A histidine, the only aromatic residue of the binding site, stood out from a short helix near the N-terminus of the target, a PaaI family thioesterase from Gleimia hominis. The strand segments on either side of this helix presented both hydrophobic and acidic side chains. A minibinder of 66 residues was directed at this surface and varied by a script, with each trial built on, and compared with, the template, meaning the best design up to that point. All structures and binding effects described here were predicted by computation, and none was measured at the bench.

Target sequence: MDATVMGALAHKMGIELVDLSAEGGYATMPVEGNTQPIGLLHGGASAVLAEQLGSLVARANAPKGKTAVGIELNVTHHSSARSGRVHARAQTLKAGRSLVATQIQIRDDADQLCASARLTCMLIDAPKN

Starting binder sequence: MELIKENKNFRVAAYPLSGGRFFVNLLIKKTEQTVVWKVKAKKGVLSKEEKEEIIKAARKYYKELQ

The predicted pose of the binder on its target:
């Protein structure tokens, strides 16, 4: 399959994939619908965005017959976002035989750093089907 | 966003990018999976023929994920 597939959680959160390669990726997500009770972007929503994009980048590094599963995610929250969209950009730090490490920065529409993340994925045999 | 086709099983929409490119989304309603791929419109706007090719690709991906 020469297309990218995202699951129900990405759809529910409004995650949009903008670009993807073995070297990195770019995705966005709305603040609206992903807020904590005071109306700021939920820190957990940022974590989902980072995991989704980082996993897609890791999978883009996987050989045929392999896929990537996240095994460790670290997220630091730097600033709040109240409106608009947040923009996640990922870069591959290392693509080894068994592990792919990525870093992700999440910024708001004003280019203010909202979160930074690192994701480690393990390369495994792709599931049947 | 331009809606290209929708029925009870799936929805296909195109989102414009720069340079006459589009990000095409196939939403499979049963599983809420989204299949995403890029296309480029020869004249910057998707022609009828280009939309038909998008629908053909969407049906192929839909079948592959059943």
């Amino acid at each position: 399959m020469d297309a990218t597939v995202m699951g129900a959680l990405a759809h529910k959160m409004g995650i949009e994939l903008v670009d993807l390669s073995a070297e990195g990726g770019y995705a966005t997500m709305p603040v609206e619908g992903n807020t904590q009770p005071i109306g700021l972007l939920h820190g957990g929503a940022s974590a989902v965005l980072a995991e989704q994009l980082g996993s897609l980048v890791a999978r883009a590094n996987a050989p045929k017959g392999k896929t990537a599963v996240g095994i460790e995610l670290n997220v630091t929250h730097h600033s709040s976002a109240r409106s608009g969209r947040v923009h996640a950009r990922a870069q591959t730090l290392k693509a080894g035989r068994s592990l792919v490490a990525t870093q992700i920065q999440i910024r708001d529409d004003a280019d203010q750093l909202c979160a930074s993340a690192r994701l480690t994925c393990m390369l495994i045999d792709a599931p049947k089907n | 966003m331009e809606l290209i086709k929708e029925n009870k099983n799936f929805r296909v929409a195109a989102y414009p990018l720069s340079g006459g490119r589009f990000f095409v989304n196939l939403l499979i309603k049963k599983t809420e999976q989204t299949v995403v791929w890029k296309v480029k419109a020869k004249k910057g706007v998707l022609s009828k023929e280009e939309k038909e090719e998008i629908i053909k690709a969407a049906r192929k991906y839909y079948k592959e994920l059943q």

In the starting model, the binder's fourth strand paired with the target, T34 and V36 forming backbone hydrogen bonds to target M6 and T4, respectively. Binder L27 and E32 lay against the histidine, H11, while E32 and K38 formed salt bridges with target K12 and D19. Binder F23 rested on target L17 and V18, and the binder's helix covered the target's N-terminal methionine, M1.

The first trial combined F23Y, Y61Q and L65W, and predicted affinity was lower. In the template, F23 on the third strand had met target L17 and V18, while Y61 and L65 on the helix had together covered target M1, A3 and V5. Added polarity or bulk may have disturbed these nonpolar contacts, but the variant could not be placed reliably, and no single substitution could be blamed.

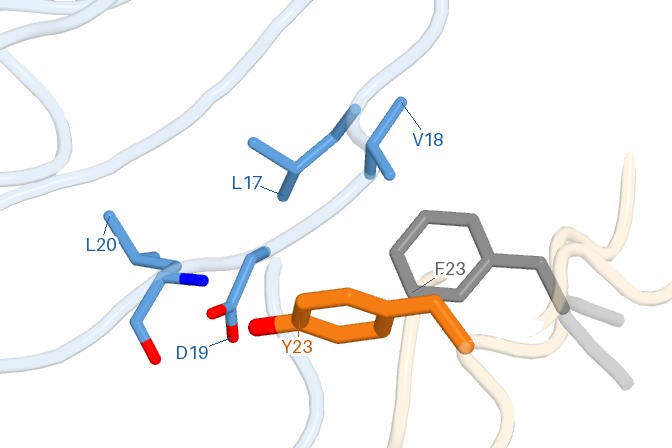
Binder F23Y near target L17, V18, D19 and L20, with the old side chain in gray, the new one in orange and target residues in blue. In every panel, a dashed line is a polar contact in that particular model; the text goes by what most predictions agree on, which may be fewer bonds.

Pairing E32W with Y61Q made the binder far less likely to bind, by the model. Binder E32, on the fourth strand, had rested against target A8 and H11 while pairing its charge with K12. Tryptophan cannot form that salt bridge, and glutamine lacks the ring that had covered target M1 and A3. Either loss could have mattered, as no dependable complex emerged.

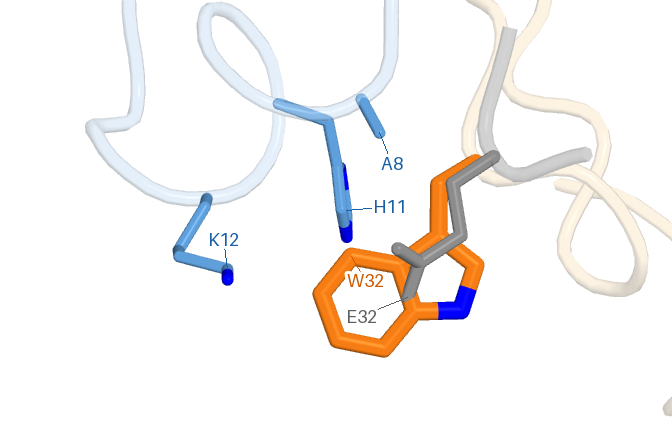
Binder E32W beside target A8, H11 and K12.

Q33E, V35N and Y61V together were predicted to weaken binding greatly. Binder Q33 had only grazed target V5, M6 and G7, whereas V35 had lain firmly against V5. Asparagine is less hydrophobic than valine and less suited to a strand, and valine at position 61 has less reach than tyrosine. These explanations remained tentative because the binder's position was uncertain.

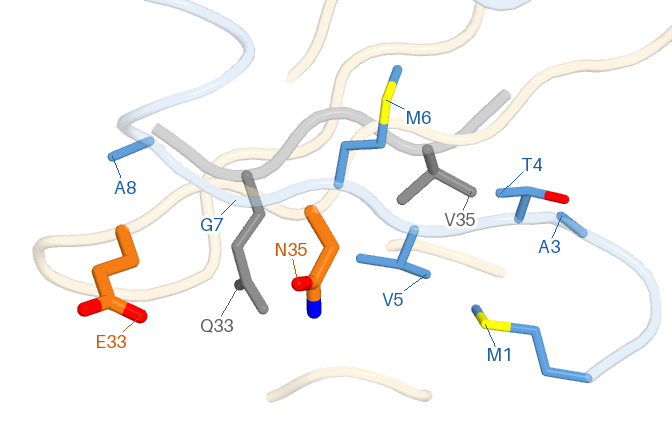
Binder Q33E and V35N, overlaid on the template's pose, along target M1 and A3 through A8.

With F23W and E32I, predicted affinity was much lower. The former enlarged the ring that had faced target L17 and V18, and the latter removed the charge opposite target K12. Crowding and a lost salt bridge were both plausible causes, but the model offered no trustworthy arrangement in which to examine them.

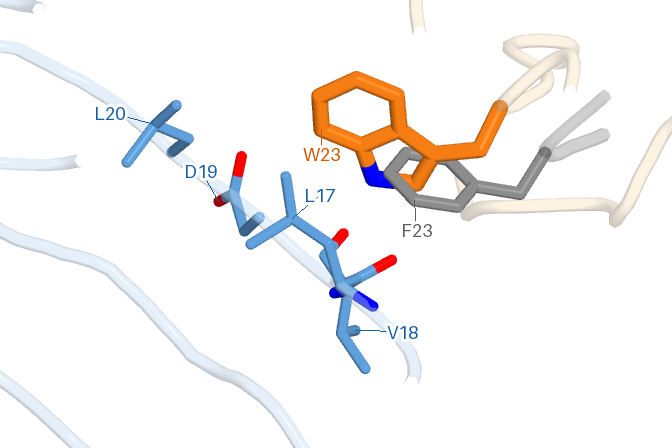
Binder F23W next to target L17, V18, D19 and L20.

The next trial introduced F23L, L27I and E64M and left predicted affinity essentially unchanged. Leucine at binder position 23 kept the contact with target V18 but gave up that with L17, and I27 met target H11 as leucine had. On the helix, M64 made no lasting contact where glutamate had touched target M1. The ring at position 23 therefore seemed dispensable, although the template was retained.

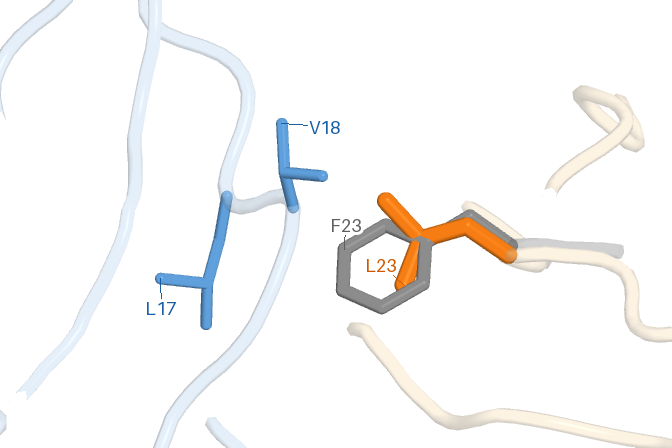
Binder F23L opposite target L17 and V18.

A variant carrying E32I, V35S and Y61V was much less likely to bind, according to the model. It lacked the charge that had paired with target K12 and had smaller side chains facing target V5, M1 and A3. No reliable binding geometry was found, as in each earlier trial that replaced binder E32, though that residue had never been changed alone.

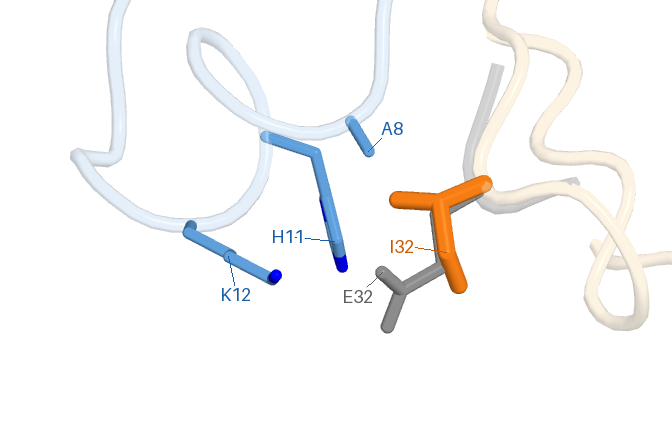
Binder E32I, superimposed on the template's pose, with target A8, H11 and K12.

F23T on its own was predicted to strengthen binding greatly. Phenylalanine had offered only nonpolar contact with target L17 and V18, whereas threonine still touched V18 and also hydrogen-bonded to its backbone. Elsewhere, binder Y15 gained a hydrogen bond to target E16, binder L17 met target D19 and binder T34 settled against target M6, while binder W37 eased away from target A3. A compact, strand-favoring residue with a hydroxyl probably suited this stretch of accessible backbone better than a ring did. This variant became the template.

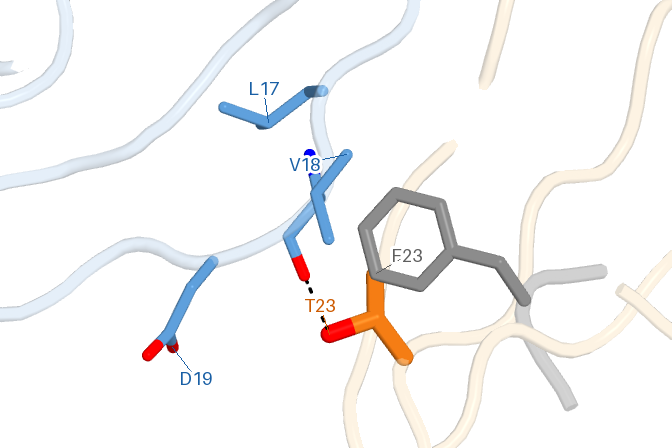
Binder F23T alongside target L17, V18 and D19.

Predicted affinity was lower after the single substitution T34W. Threonine had lain against target M6 and bonded to its backbone; tryptophan reached across M6 to target E16 and L17, and its backbone hydrogen bond moved to T4. The binder shifted, gaining among other contacts a salt bridge from its R11 to target E16, but losing the contact of its L27 with target H11 and those newly made by its Y15 and L17. The large ring apparently fitted only by displacing the paired strand.

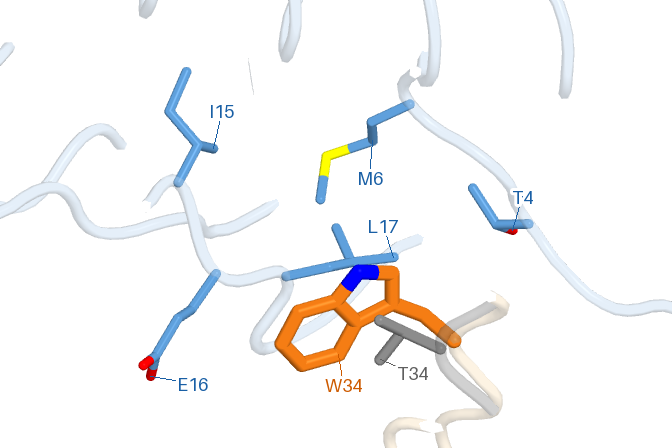
Binder T34W, with the old binder laid onto the new pose, among target T4, M6, I15, E16 and L17.

T23K, E32M and L65N, applied together, gave a far lower predicted affinity. They removed the threonine bonded to target V18, the charge paired with target K12 and the leucine covering target M1. The resulting complex was too uncertain to interpret, so the trial did not show whether lysine itself was unsuitable at position 23.

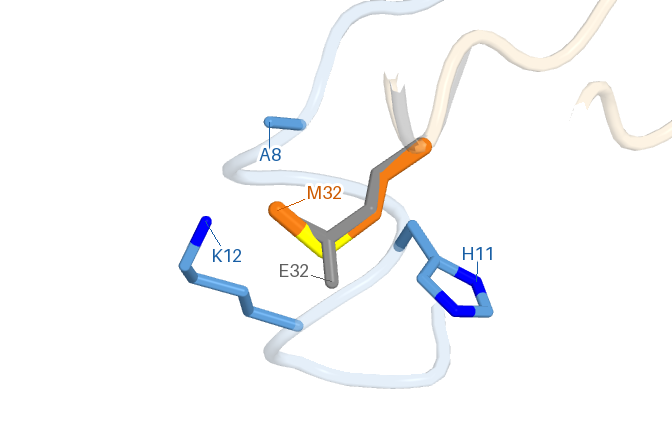
Binder E32M, placed on the template's pose, facing target A8, H11 and K12.

The combination of T34I, V36A and Y61L was predicted to weaken binding. Both strand positions kept their backbone hydrogen bonds, I34 extended its contacts from target M6 to A10 and H11, and A36 still touched target L17. On the helix, L61 retained target M1 but not A3, and binder L65 lost M1. Binder Q33 and W37 gained contacts with target V5 and M1, respectively, but these may not have offset the smaller side chains at positions 36 and 61.

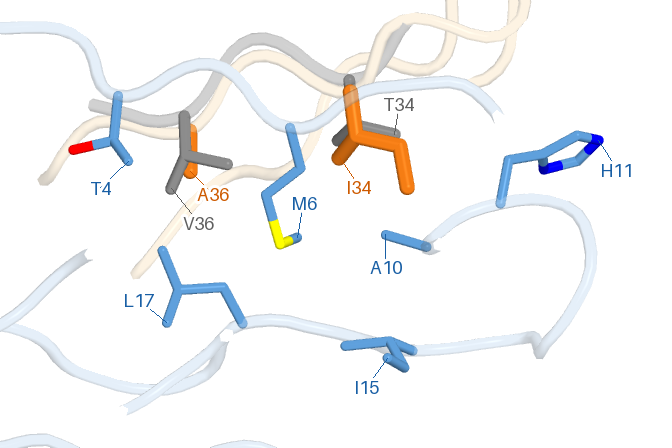
Binder T34I and V36A amid target T4, M6, A10, H11, I15 and L17.

V36T alone left the binder less likely to bind, by the model. The backbone hydrogen bond to target T4 survived, but the side chain no longer rested on target L17. Binder T23 also lost its bond to target V18, and binder Y15 and L17 lost their partners, despite new contacts with target H11, A3 and V5. Since threonine and valine are similar in shape, the likely cause was a hydroxyl placed where the target presented a hydrophobic surface.

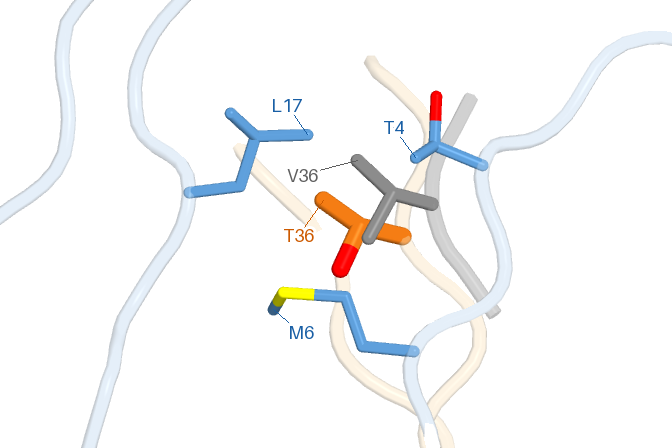
Binder V36T near target T4, M6 and L17.

E64L made no appreciable difference to predicted affinity. Glutamate and leucine alike only brushed target M1, and the neighboring binder L65 lost its contact with that residue. Position 64 appeared too peripheral for added hydrophobicity to help, and the substitution was not kept.

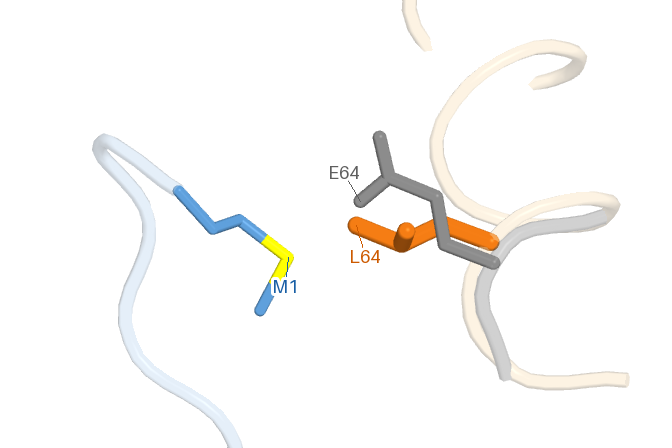
Binder E64L beside target M1.

When T34S was combined with L65Y, predicted affinity was lower. Serine preserved both the backbone hydrogen bond and the contact with target M6, while tyrosine met target V5 where leucine had met M1. Binder W37 regained target A3, but binder Y61 lost target M1 and the salt bridge between binder E32 and target K12 disappeared. These indirect losses may explain the result, though neither substitution was isolated.

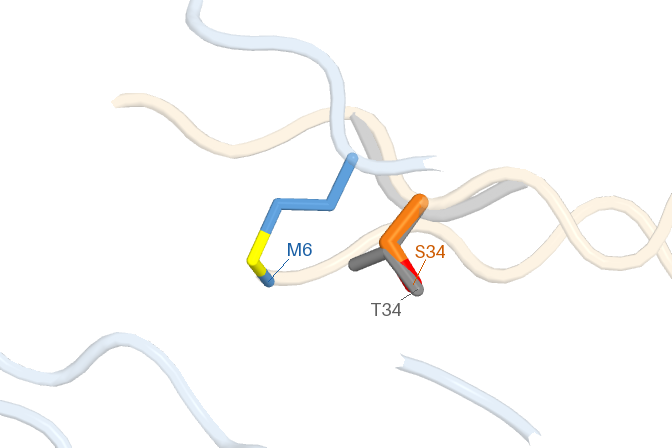
Binder T34S against target M6.

The charge reversal K38E was predicted to weaken binding. Lysine had formed a salt bridge with target D19 and a hydrogen bond to the backbone of target L20. Glutamate kept neither and brought a negative charge close to D19. With no other contacts reported to change, lost attraction and new repulsion were the most direct explanation.

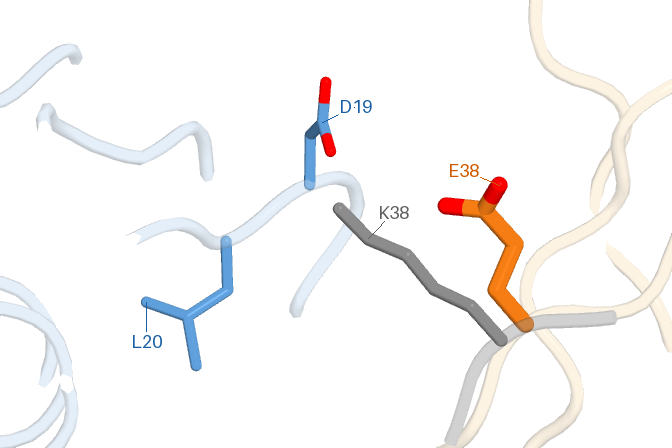
Binder K38E opposite target D19 and L20.

With T23R and W37F, predicted affinity was higher. Arginine exchanged threonine's interactions with target V18 for a salt bridge to target E16 and a hydrogen bond to the backbone of target L17. F37, like the tryptophan before it, touched the target only lightly, at D2 and A3. Binder L65 gained target V5, while the contacts of binder Y15 and L17 lapsed, as did the side-chain contact of T34 with target M6. The new charge pair was the likelier source of the gain, though this was not tested separately, and both substitutions entered the template.

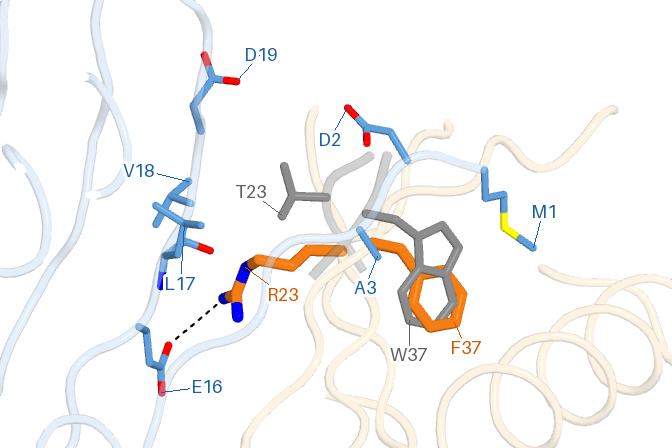
Binder T23R and W37F with target M1, D2, A3, E16, L17, V18 and D19.

Adding M1R, Y15A and Y61F to the binder made it more likely to bind, by the model. Its own first residue, previously without a stable contact, now formed a salt bridge with target E16, while position 15 stayed clear of the target before and after. F61 covered target M1 as well as A3, where tyrosine in the template had met only A3. Binder R23 gave up its bond to target L17 and came to rest on V18. Extra positive charge near E16 and a less polar ring could both have contributed, and all three substitutions were kept.

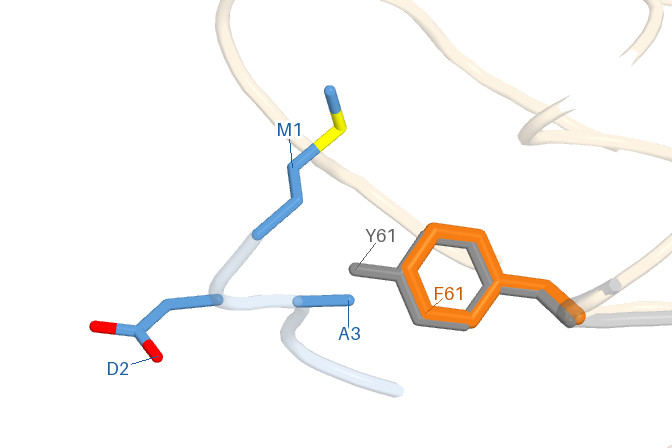
Binder Y61F next to target M1, D2 and A3.

This design was the best overall. It differed from the starting binder by M1R, Y15A, T23R, W37F and Y61F, had a much higher predicted affinity, and formed a confidently modelled interface.

Final binder sequence: RELIKENKNFRVAAAPLSGGRFRVNLLIKKTEQTVVFKVKAKKGVLSKEEKEEIIKAARKFYKELQ

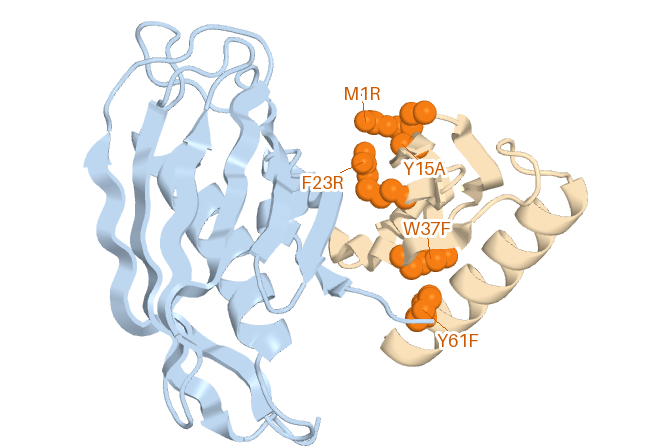
The whole final complex, with the target in pale blue, the binder in pale orange and side chains that differ from the start as orange spheres.

Taken together, the predictions favored a binder that paired its strand with target T4 and M6, using a modest side chain such as threonine at position 34 and a nonpolar valine at position 36. Around this core they favored complementary charges: K38 opposite target D19, arginines at positions 1 and 23 opposite E16 and, on less direct evidence, E32 opposite K12. Position 23 also did well with a threonine bonded to the target backbone. An aliphatic residue at position 27 suited target H11, and F37, A57, F61 and L65 provided nonpolar cover for target M1, A3 and V5, while position 64 seemed to matter little. The predictions argued against tryptophan at position 34, a hydroxyl at 36 and a negative charge at 38. Every variant that replaced E32, made position 35 polar or removed the ring at 61 also fared worse in the model, although those changes were seen only in combination with others.